# Mutating a helical minibinder against a bacterial response regulator

The target was a response regulator, the protein that receives the signal from a sensor kinase in a bacterial two-component system.

Target sequence: MKKILIVEDQEEIRELIRVTLEFDDYDIQEAPNGDEGLRKAASFRPDLILLDVMMPGGLNGLQVCQRIKSDAALKRTKVILLTARGQEADRQAGLQAGADEYLIKPFSPLELMKVIGKVIR

Starting sequence of the 85-residue minibinder: SKIKDEIIKFLKDLFKKKASELAKSLNESLKKILESLKEDMYEFLEMKVRKAKEEELDKTKELLLKIIKYKIKFLERWFAEQQNQ

The two are predicted to dock like this:
Amino acid sequence: MKKILIVEDQEEIRELIRVTLEFDDYDIQEAPNGDEGLRKAASFRPDLILLDVMMPGGLNGLQVCQRIKSDAALKRTKVILLTARGQEADRQAGLQAGADEYLIKPFSPLELMKVIGKVIR
Amino acid sequence: SKIKDEIIKFLKDLFKKKASELAKSLNESLKKILESLKEDMYEFLEMKVRKAKEEELDKTKELLLKIIKYKIKFLERWFAEQQNQ
């Protein structure tokens, strides 16, 4: 059973992702911000993190991605960044941070499932 | 099956109605984005109902209704943010 961590501050997006993933057998945890995302990444050791770039407060998604990709304990963890439409700089910064794939908001449930399928089996 | 056809039509009609309400306040650029998302949503809804086992249809419908609910809420917030610039 693949383990997925959803790091997203907006409840409606977080719930949309969770319900879409309930069609498959995933072990799902959620975090509402970057700091909780890192804490749960360390304890849950997910196979995949769905990570929003634009999160207010402490760490943003690019900073979280950089920390995840630099942590040897999480070397197998894949990261899909959720990016804003029209923000090419965020996509390029995510690539430099080591993100494995990108999903542009607003995205459809179909697009979400396709991107996840590219990253995990 | 006839029951799957009825579920698909119900879900598509529900999303179409809610999306039409969103479209009333959108400029042409945002309407194009909404139309693309509608097409993907219709494909997704049909695919999930068609692939569902008969004993899973009630749960499948429940999950798809939640997806419609949260998708509309997401879009409402997203479009409001785009139009506040």

The site comprised a target helix bearing Glu12, Glu15, Leu16, Val19, Thr20 and Phe23, together with the neighboring stretch from Lys105 to Met113. The binder lay against it with helices 2 and 3. All structures and outcomes here were computed, and none was confirmed by experiment. Mutations always refer to the binder, and each design was made from the best design so far, initially the starting sequence.

## Ile67His/Arg77Tyr

With Ile67His/Arg77Tyr, the binder ranked far below the starting design in the predictions. Ile67, in helix 3, had packed against target Leu16, Val19, Thr20 and Phe23. Histidine hydrogen-bonded to Thr20 but left Phe23, placing a polar ring on a largely nonpolar surface. Tyr77, farther along the helix, hydrogen-bonded to target Gln10 but lacked arginine's salt bridge to Glu12. The new hydrogen bonds apparently could not repay these losses.

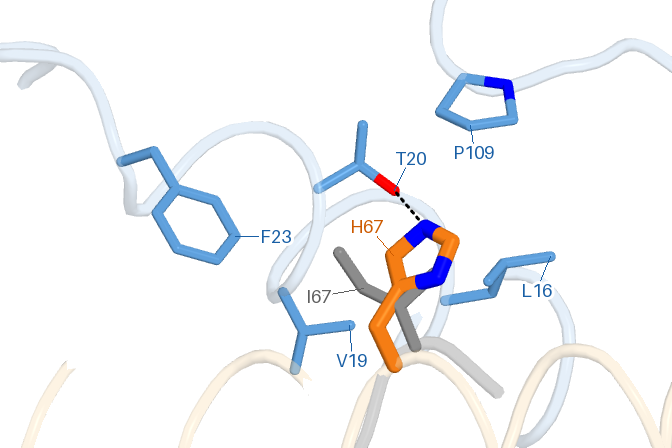
Ile67His beside target Leu16, Val19, Thr20 and Phe23, with the old side chain gray, the new one orange and target residues blue. In every panel, a dashed line is a polar contact in that particular model; the text counts only contacts that most of the models share.

## Arg77Ile/Glu81Arg

Adding Arg77Ile/Glu81Arg was predicted to weaken binding. Ile77 packed against target Glu12 but could not pair with its charge. Position 81, later in helix 3, only grazed target Gln10 with either side chain, so the new arginine did not replace the lost salt bridge.

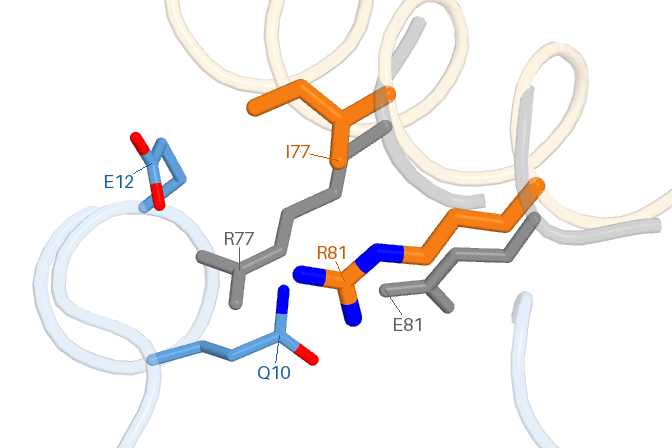
Arg77Ile/Glu81Arg with target Gln10 and Glu12.

## Phe44Arg/Tyr70Arg

Once Phe44Arg/Tyr70Arg was made, the binder was expected to bind far worse, and it could not be placed reliably on the target. Phe44, in helix 2, had sat among target Thr20, Phe23, Pro109, Leu110 and Met113, while Tyr70, in helix 3, had covered Glu15 and Leu16. A charged group was probably hard to bury in the hydrophobic pocket around position 44.

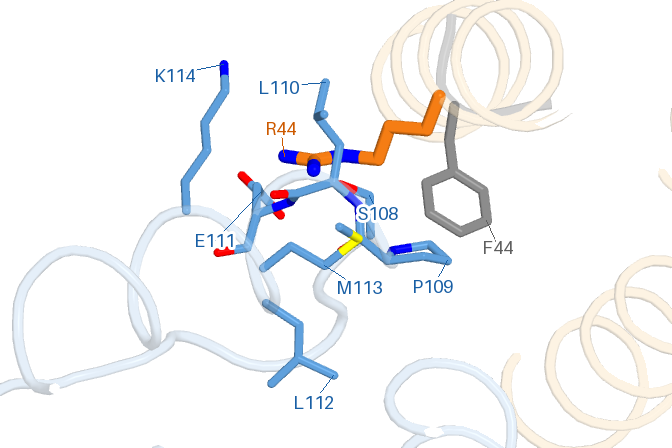
Phe44Arg laid onto the earlier design's pose, with target residues Ser108 to Lys114.

## Ile67Thr/Arg77Ser

Against the target, the Ile67Thr/Arg77Ser variant was predicted to perform far worse than the best design so far. The polar threonine only skimmed the patch that Ile67 had packed against, and the short Ser77 made no lasting contact. A new salt bridge from binder Lys48 to target Asp24 evidently did not compensate.

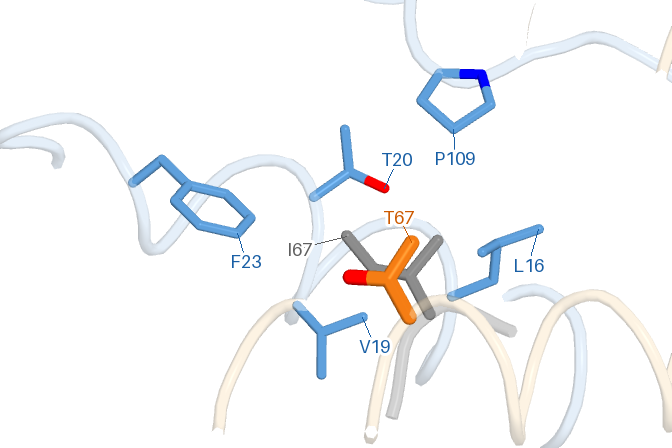
Ile67Thr with target Leu16, Val19, Thr20, Phe23 and Pro109.

## Phe74Met/Arg77Gln

The Phe74Met/Arg77Gln variant was expected to bind less tightly than the best design so far. Phe74, in helix 3, had contacted target Ile13, Lys105 and Pro106, whereas methionine kept only Ile13. Neutral Gln77 brushed target Gln10 and Glu12 without a salt bridge. Either loss could have contributed.

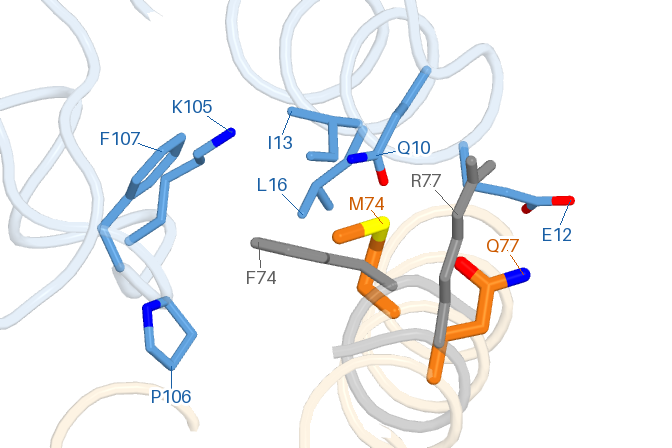
Phe74Met/Arg77Gln with target Gln10, Glu12, Ile13, Lys105 and Pro106.

## Phe44Glu/Leu64Asn

With Phe44Glu/Leu64Asn, the binder's predicted rank fell far below the best design so far, and no dependable binding mode emerged. Both Phe44 and helix 3's Leu64 had packed against target Phe23. Their polar replacements would have to shed water to sit there, probably with little in return.

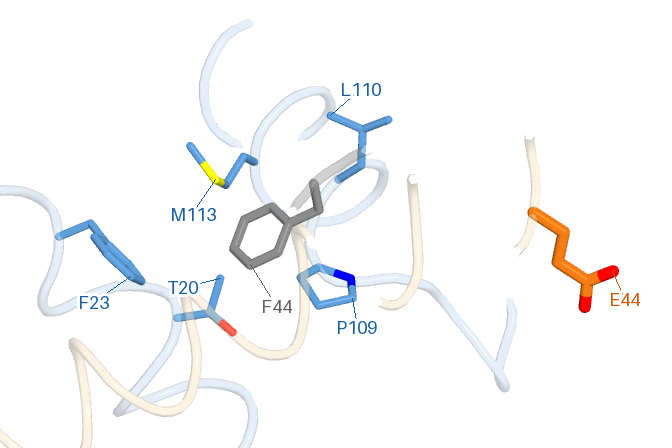
Phe44Glu laid onto the earlier design's pose, with target Thr20, Phe23, Pro109, Leu110 and Met113.

## Leu63Phe/Lys73Arg

Adding Leu63Phe/Lys73Arg made predicted binding much weaker and left the binder's position uncertain. In helix 3, Leu63 had rested on target Val19 and Phe23, while Lys73 had scarcely reached Glu12. Since arginine preserved the charge, crowding by the phenylalanine ring was a plausible cause, though no reliable structure could confirm it.

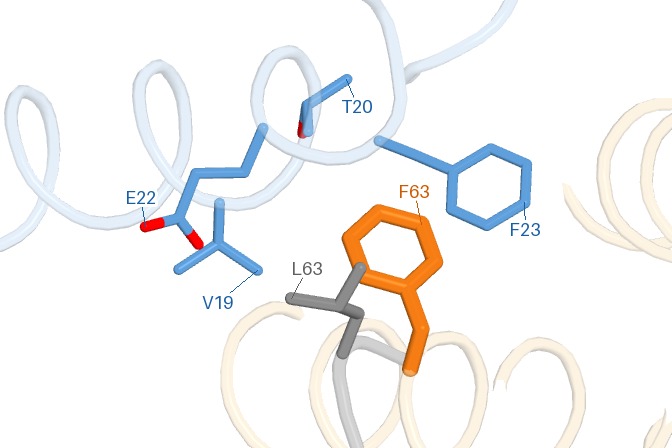
Leu63Phe with target Val19, Thr20, Glu22 and Phe23.

## Phe44Leu/Tyr70Leu

When Phe44Leu/Tyr70Leu was made, the binder was predicted to bind far worse. Leu44 retained target Pro109 and Met113 but lost Thr20, Phe23 and Leu110. Leu70 still packed against target Glu15 and Leu16, as tyrosine had. This suggested that leucine at position 44 was too small to fill the pocket.

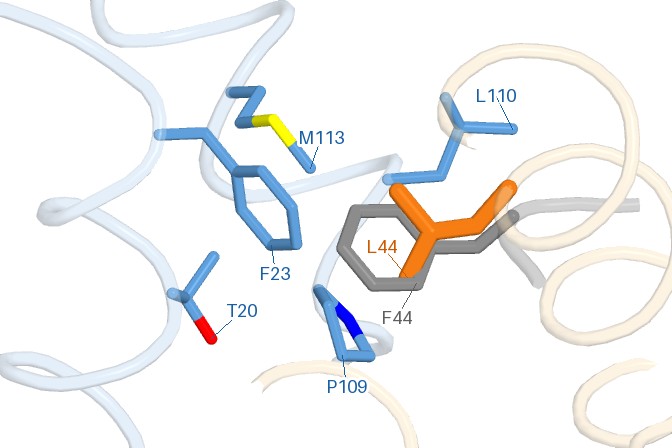
Phe44Leu with target Thr20, Phe23, Pro109, Leu110 and Met113.

## Phe44Leu/Tyr70His

The Phe44Leu/Tyr70His variant also performed far worse than the best design so far in the modelling. His70 kept tyrosine's contacts with target Glu15 and Leu16, while Leu44 again reached only Pro109 and Met113. The shared mutation was the likelier cause, although it was never tried alone.

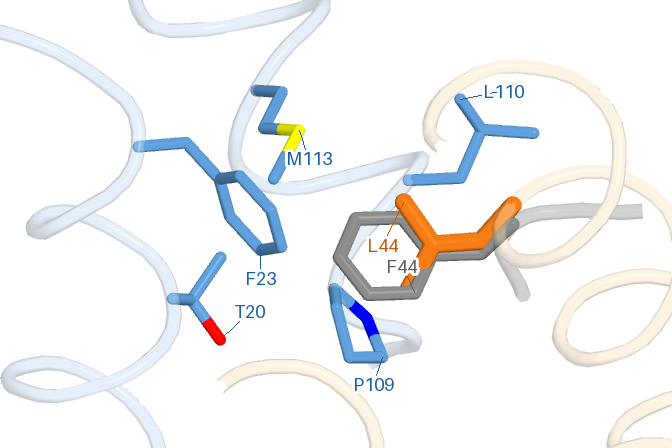
Phe44Leu among target Thr20, Phe23, Pro109, Leu110 and Met113.

## Lys48Leu/Ile67Tyr

The Lys48Leu/Ile67Tyr variant was expected to bind far less tightly than the best design so far. In helix 2, Leu48 kept lysine's contact with target Phe23 but lost Met113. Tyr67 traded target Thr20 and Phe23 for Pro109, and binder Ile33 and Leu37 lost contacts with target Arg85 and Phe107, respectively. The bulky ring may have unseated the helices.

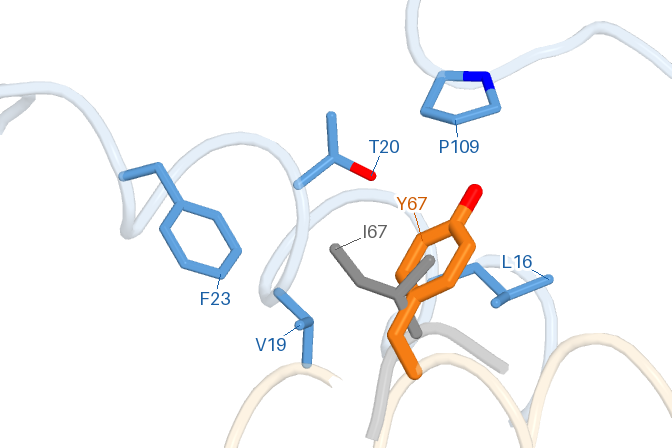
Ile67Tyr with target Leu16, Val19, Thr20, Phe23 and Pro109.

## Lys48Tyr/Arg77Tyr

With Lys48Tyr/Arg77Tyr, the binder was ranked far below the best design so far by the predictions. Tyr48 packed against target Phe23 but no longer Met113. Tyr77 hardly reached target Gln10 and gave up the salt bridge to Glu12. Neither ring found a new partner to offset the lost charge pairing.

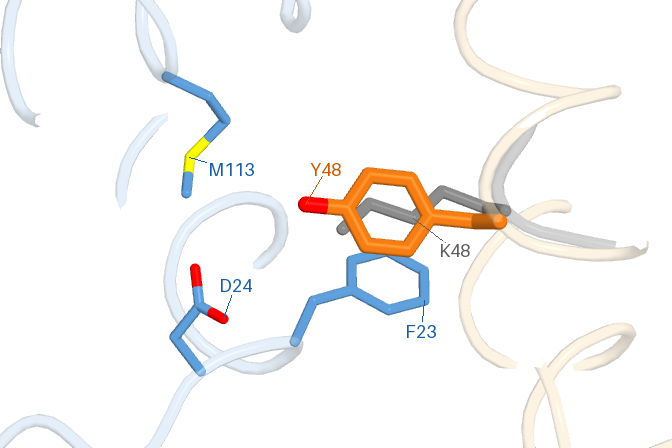
Lys48Tyr with target Phe23, Asp24 and Met113.

## Tyr70Glu/Phe74Leu

Adding Tyr70Glu/Phe74Leu left predicted binding about the same. Glu70 kept target Leu16 but lost Glu15, which formed a salt bridge with binder Lys66. Leu74 exchanged target Lys105 and Pro106 for Glu12 and Leu16 while retaining Ile13. Either both mutations were tolerated or their effects cancelled.

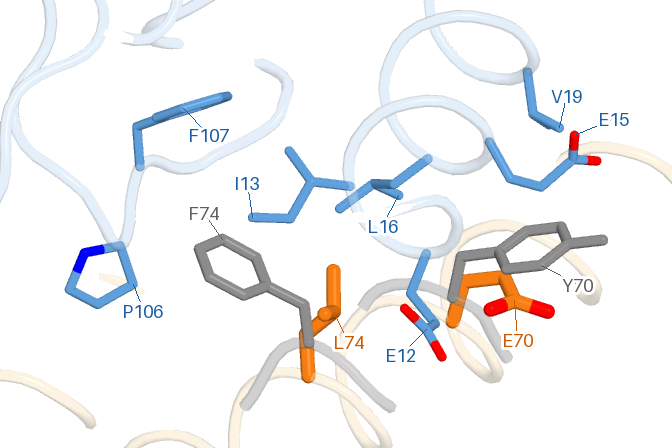
Tyr70Glu/Phe74Leu with target Glu12, Ile13, Glu15, Leu16 and Pro106.

## Lys48Gln/Ile67Val

Once Lys48Gln/Ile67Val was made, the binder was predicted to bind better, and this became the best design so far. Gln48 kept target Phe23 but lost Met113, and Val67 packed only against Val19. Elsewhere, binder Lys73 gained target Glu12, and binder Phe74 gained Leu16. A smaller side chain that remained nonpolar may have let helix 3 settle more favorably, though the two mutations' effects could not be separated.

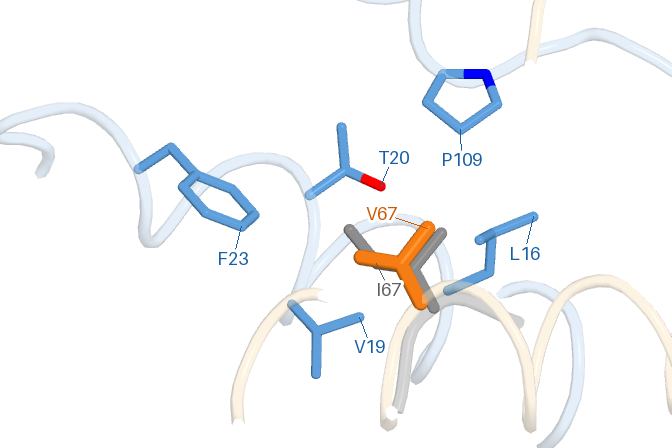
Ile67Val with target Leu16, Val19, Thr20, Phe23 and Pro109.

## Phe44Trp/Phe74Leu

The Phe44Trp/Phe74Leu variant was computed to outperform the best design so far, and it was carried forward with Gln48 and Val67. Trp44 packed against target Thr20, Phe23, Pro109 and Leu110, giving up Met113. Leu74 again left Lys105 and Pro106 to lie against target Glu12, Ile13 and Leu16. Binder Lys51 gained a hydrogen bond to the backbone of target Phe23, and binder Lys73 a salt bridge to Glu12. The broader indole ring may have filled the pocket better, but Leu74 could equally have helped.

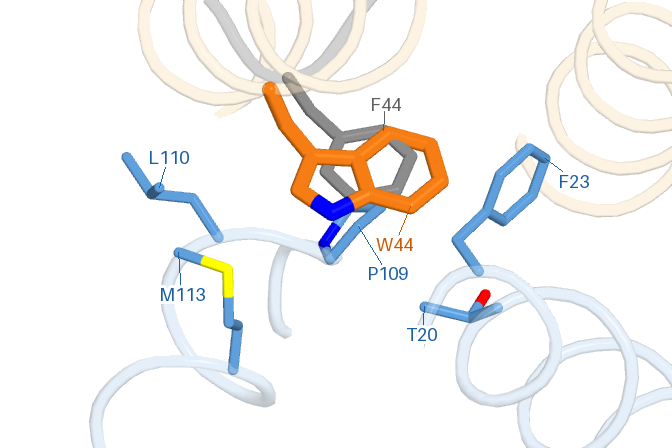
Phe44Trp with target Thr20, Phe23, Pro109, Leu110 and Met113.

## Val67Ile/Leu74Phe

The Val67Ile/Leu74Phe variant, which restored two starting residues, was expected to bind less tightly than the best design so far. Ile67 regained target Phe23, and Phe74 traded Glu12 and Leu16 for Pro106. Binder Lys51 lost its backbone hydrogen bond. Alongside Trp44, the smaller pair of side chains appeared to fit better.

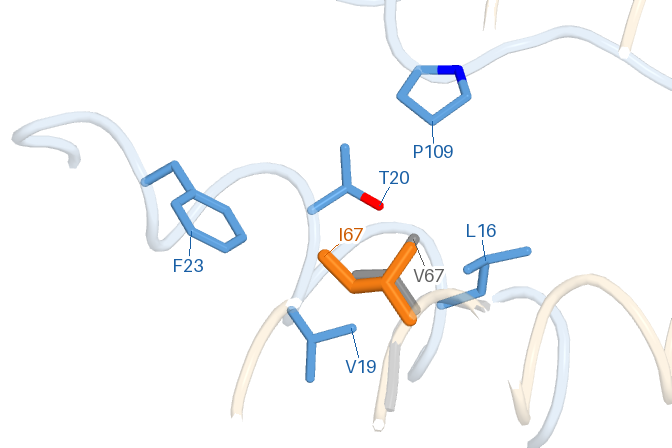
Val67Ile with target Leu16, Val19, Thr20, Phe23 and Pro109.

## Lys66Glu/Val67Ile

With Lys66Glu/Val67Ile, the binder's predicted rank was below the best design so far. Lys66, in helix 3, had paired with target Glu15 and packed against Val19. Glutamate lost both interactions and brought like charges together. This repulsion probably hurt, and Ile67's added contacts with target Leu16 and Phe23 did not rescue the design.

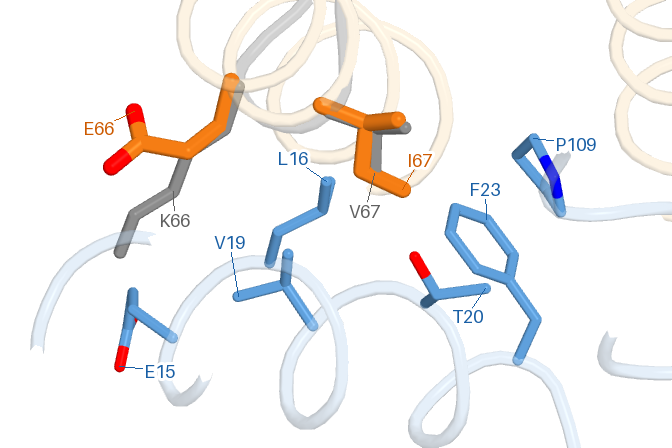
Lys66Glu/Val67Ile with target Glu15, Leu16, Val19 and Phe23.

## Glu43Gln/Leu63Ile

Adding Glu43Gln/Leu63Ile was predicted to weaken binding. Gln43, in helix 2, still touched target Leu110, and Ile63 still touched Phe23, so these contacts did not explain the result. Binder Lys51 lost its backbone hydrogen bond and binder Lys66 left target Val19, perhaps reflecting a small shift in the helices.

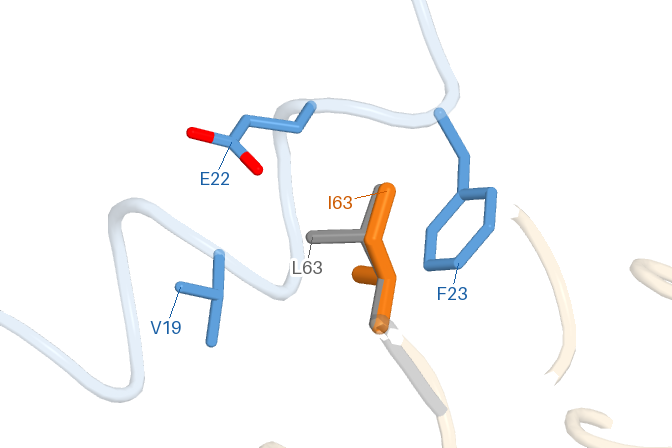
Leu63Ile with target Val19, Glu22 and Phe23.

## Lys51Glu/Arg77Phe

When Lys51Glu/Arg77Phe was made, the binder was expected to bind worse. Lys51, in helix 2, had bonded to the backbone of target Phe23 and paired with Asp24, while Arg77 had paired with Glu12. Neither replacement held a stable contact, consistent with the acidic edges of the site preferring positive partners.

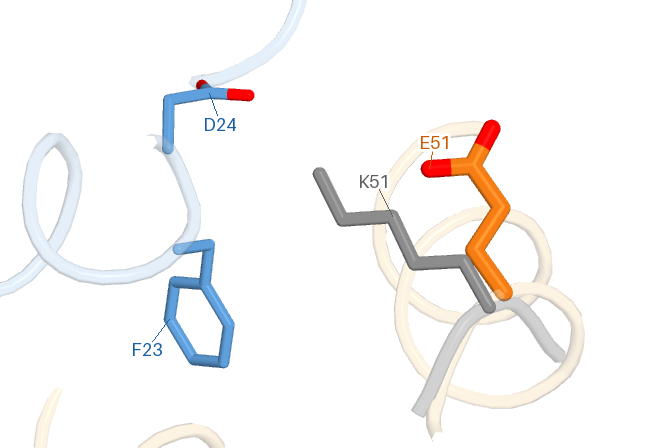
Lys51Glu with target Phe23 and Asp24.

## What the target wants from a binder

The best design overall carried Phe44Trp/Lys48Gln/Ile67Val/Phe74Leu. It was predicted to bind far better than the starting design, with a confidently modelled interface.

Final sequence: SKIKDEIIKFLKDLFKKKASELAKSLNESLKKILESLKEDMYEWLEMQVRKAKEEELDKTKELLLKVIKYKIKLLERWFAEQQNQ

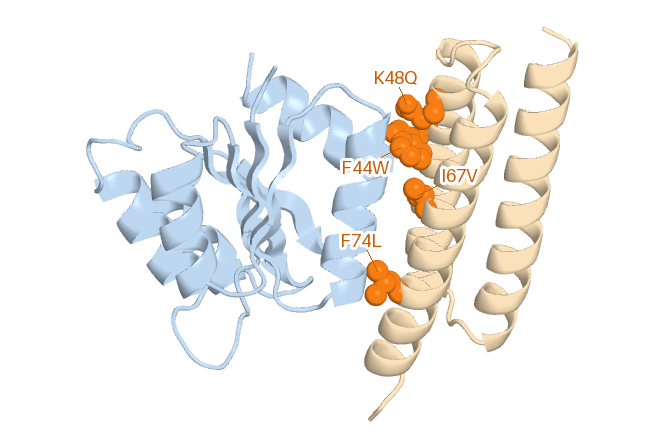
The final complex, with the target pale blue, the binder pale orange and side chains that differ from the start as orange spheres.

The predictions favored a closely fitted hydrophobic center. Binder position 44 called for a large aromatic side chain, tryptophan in the best design, between target Phe23 and Pro109. Position 67 favored a small nonpolar valine against target Val19, and position 74 suited leucine against Ile13 and Leu16. Binder Gln48, Leu63 and Leu64 surrounded target Phe23, while the unmutated Leu37, Leu75 and Trp78 covered Pro106.

Around this center, the predictions favored positive side chains: binder Lys51 for target Asp24, Lys66 for Glu15, and Lys73 and Arg77 for Glu12. Every design that replaced Arg77 ranked lower.

Because mutations came in pairs, these preferences remained inferences. The predictions argued against charged or smaller residues at binder position 44, polar or bulky ones at 67, replacing Leu63, and removing the positive charges that faced the target's acidic rim.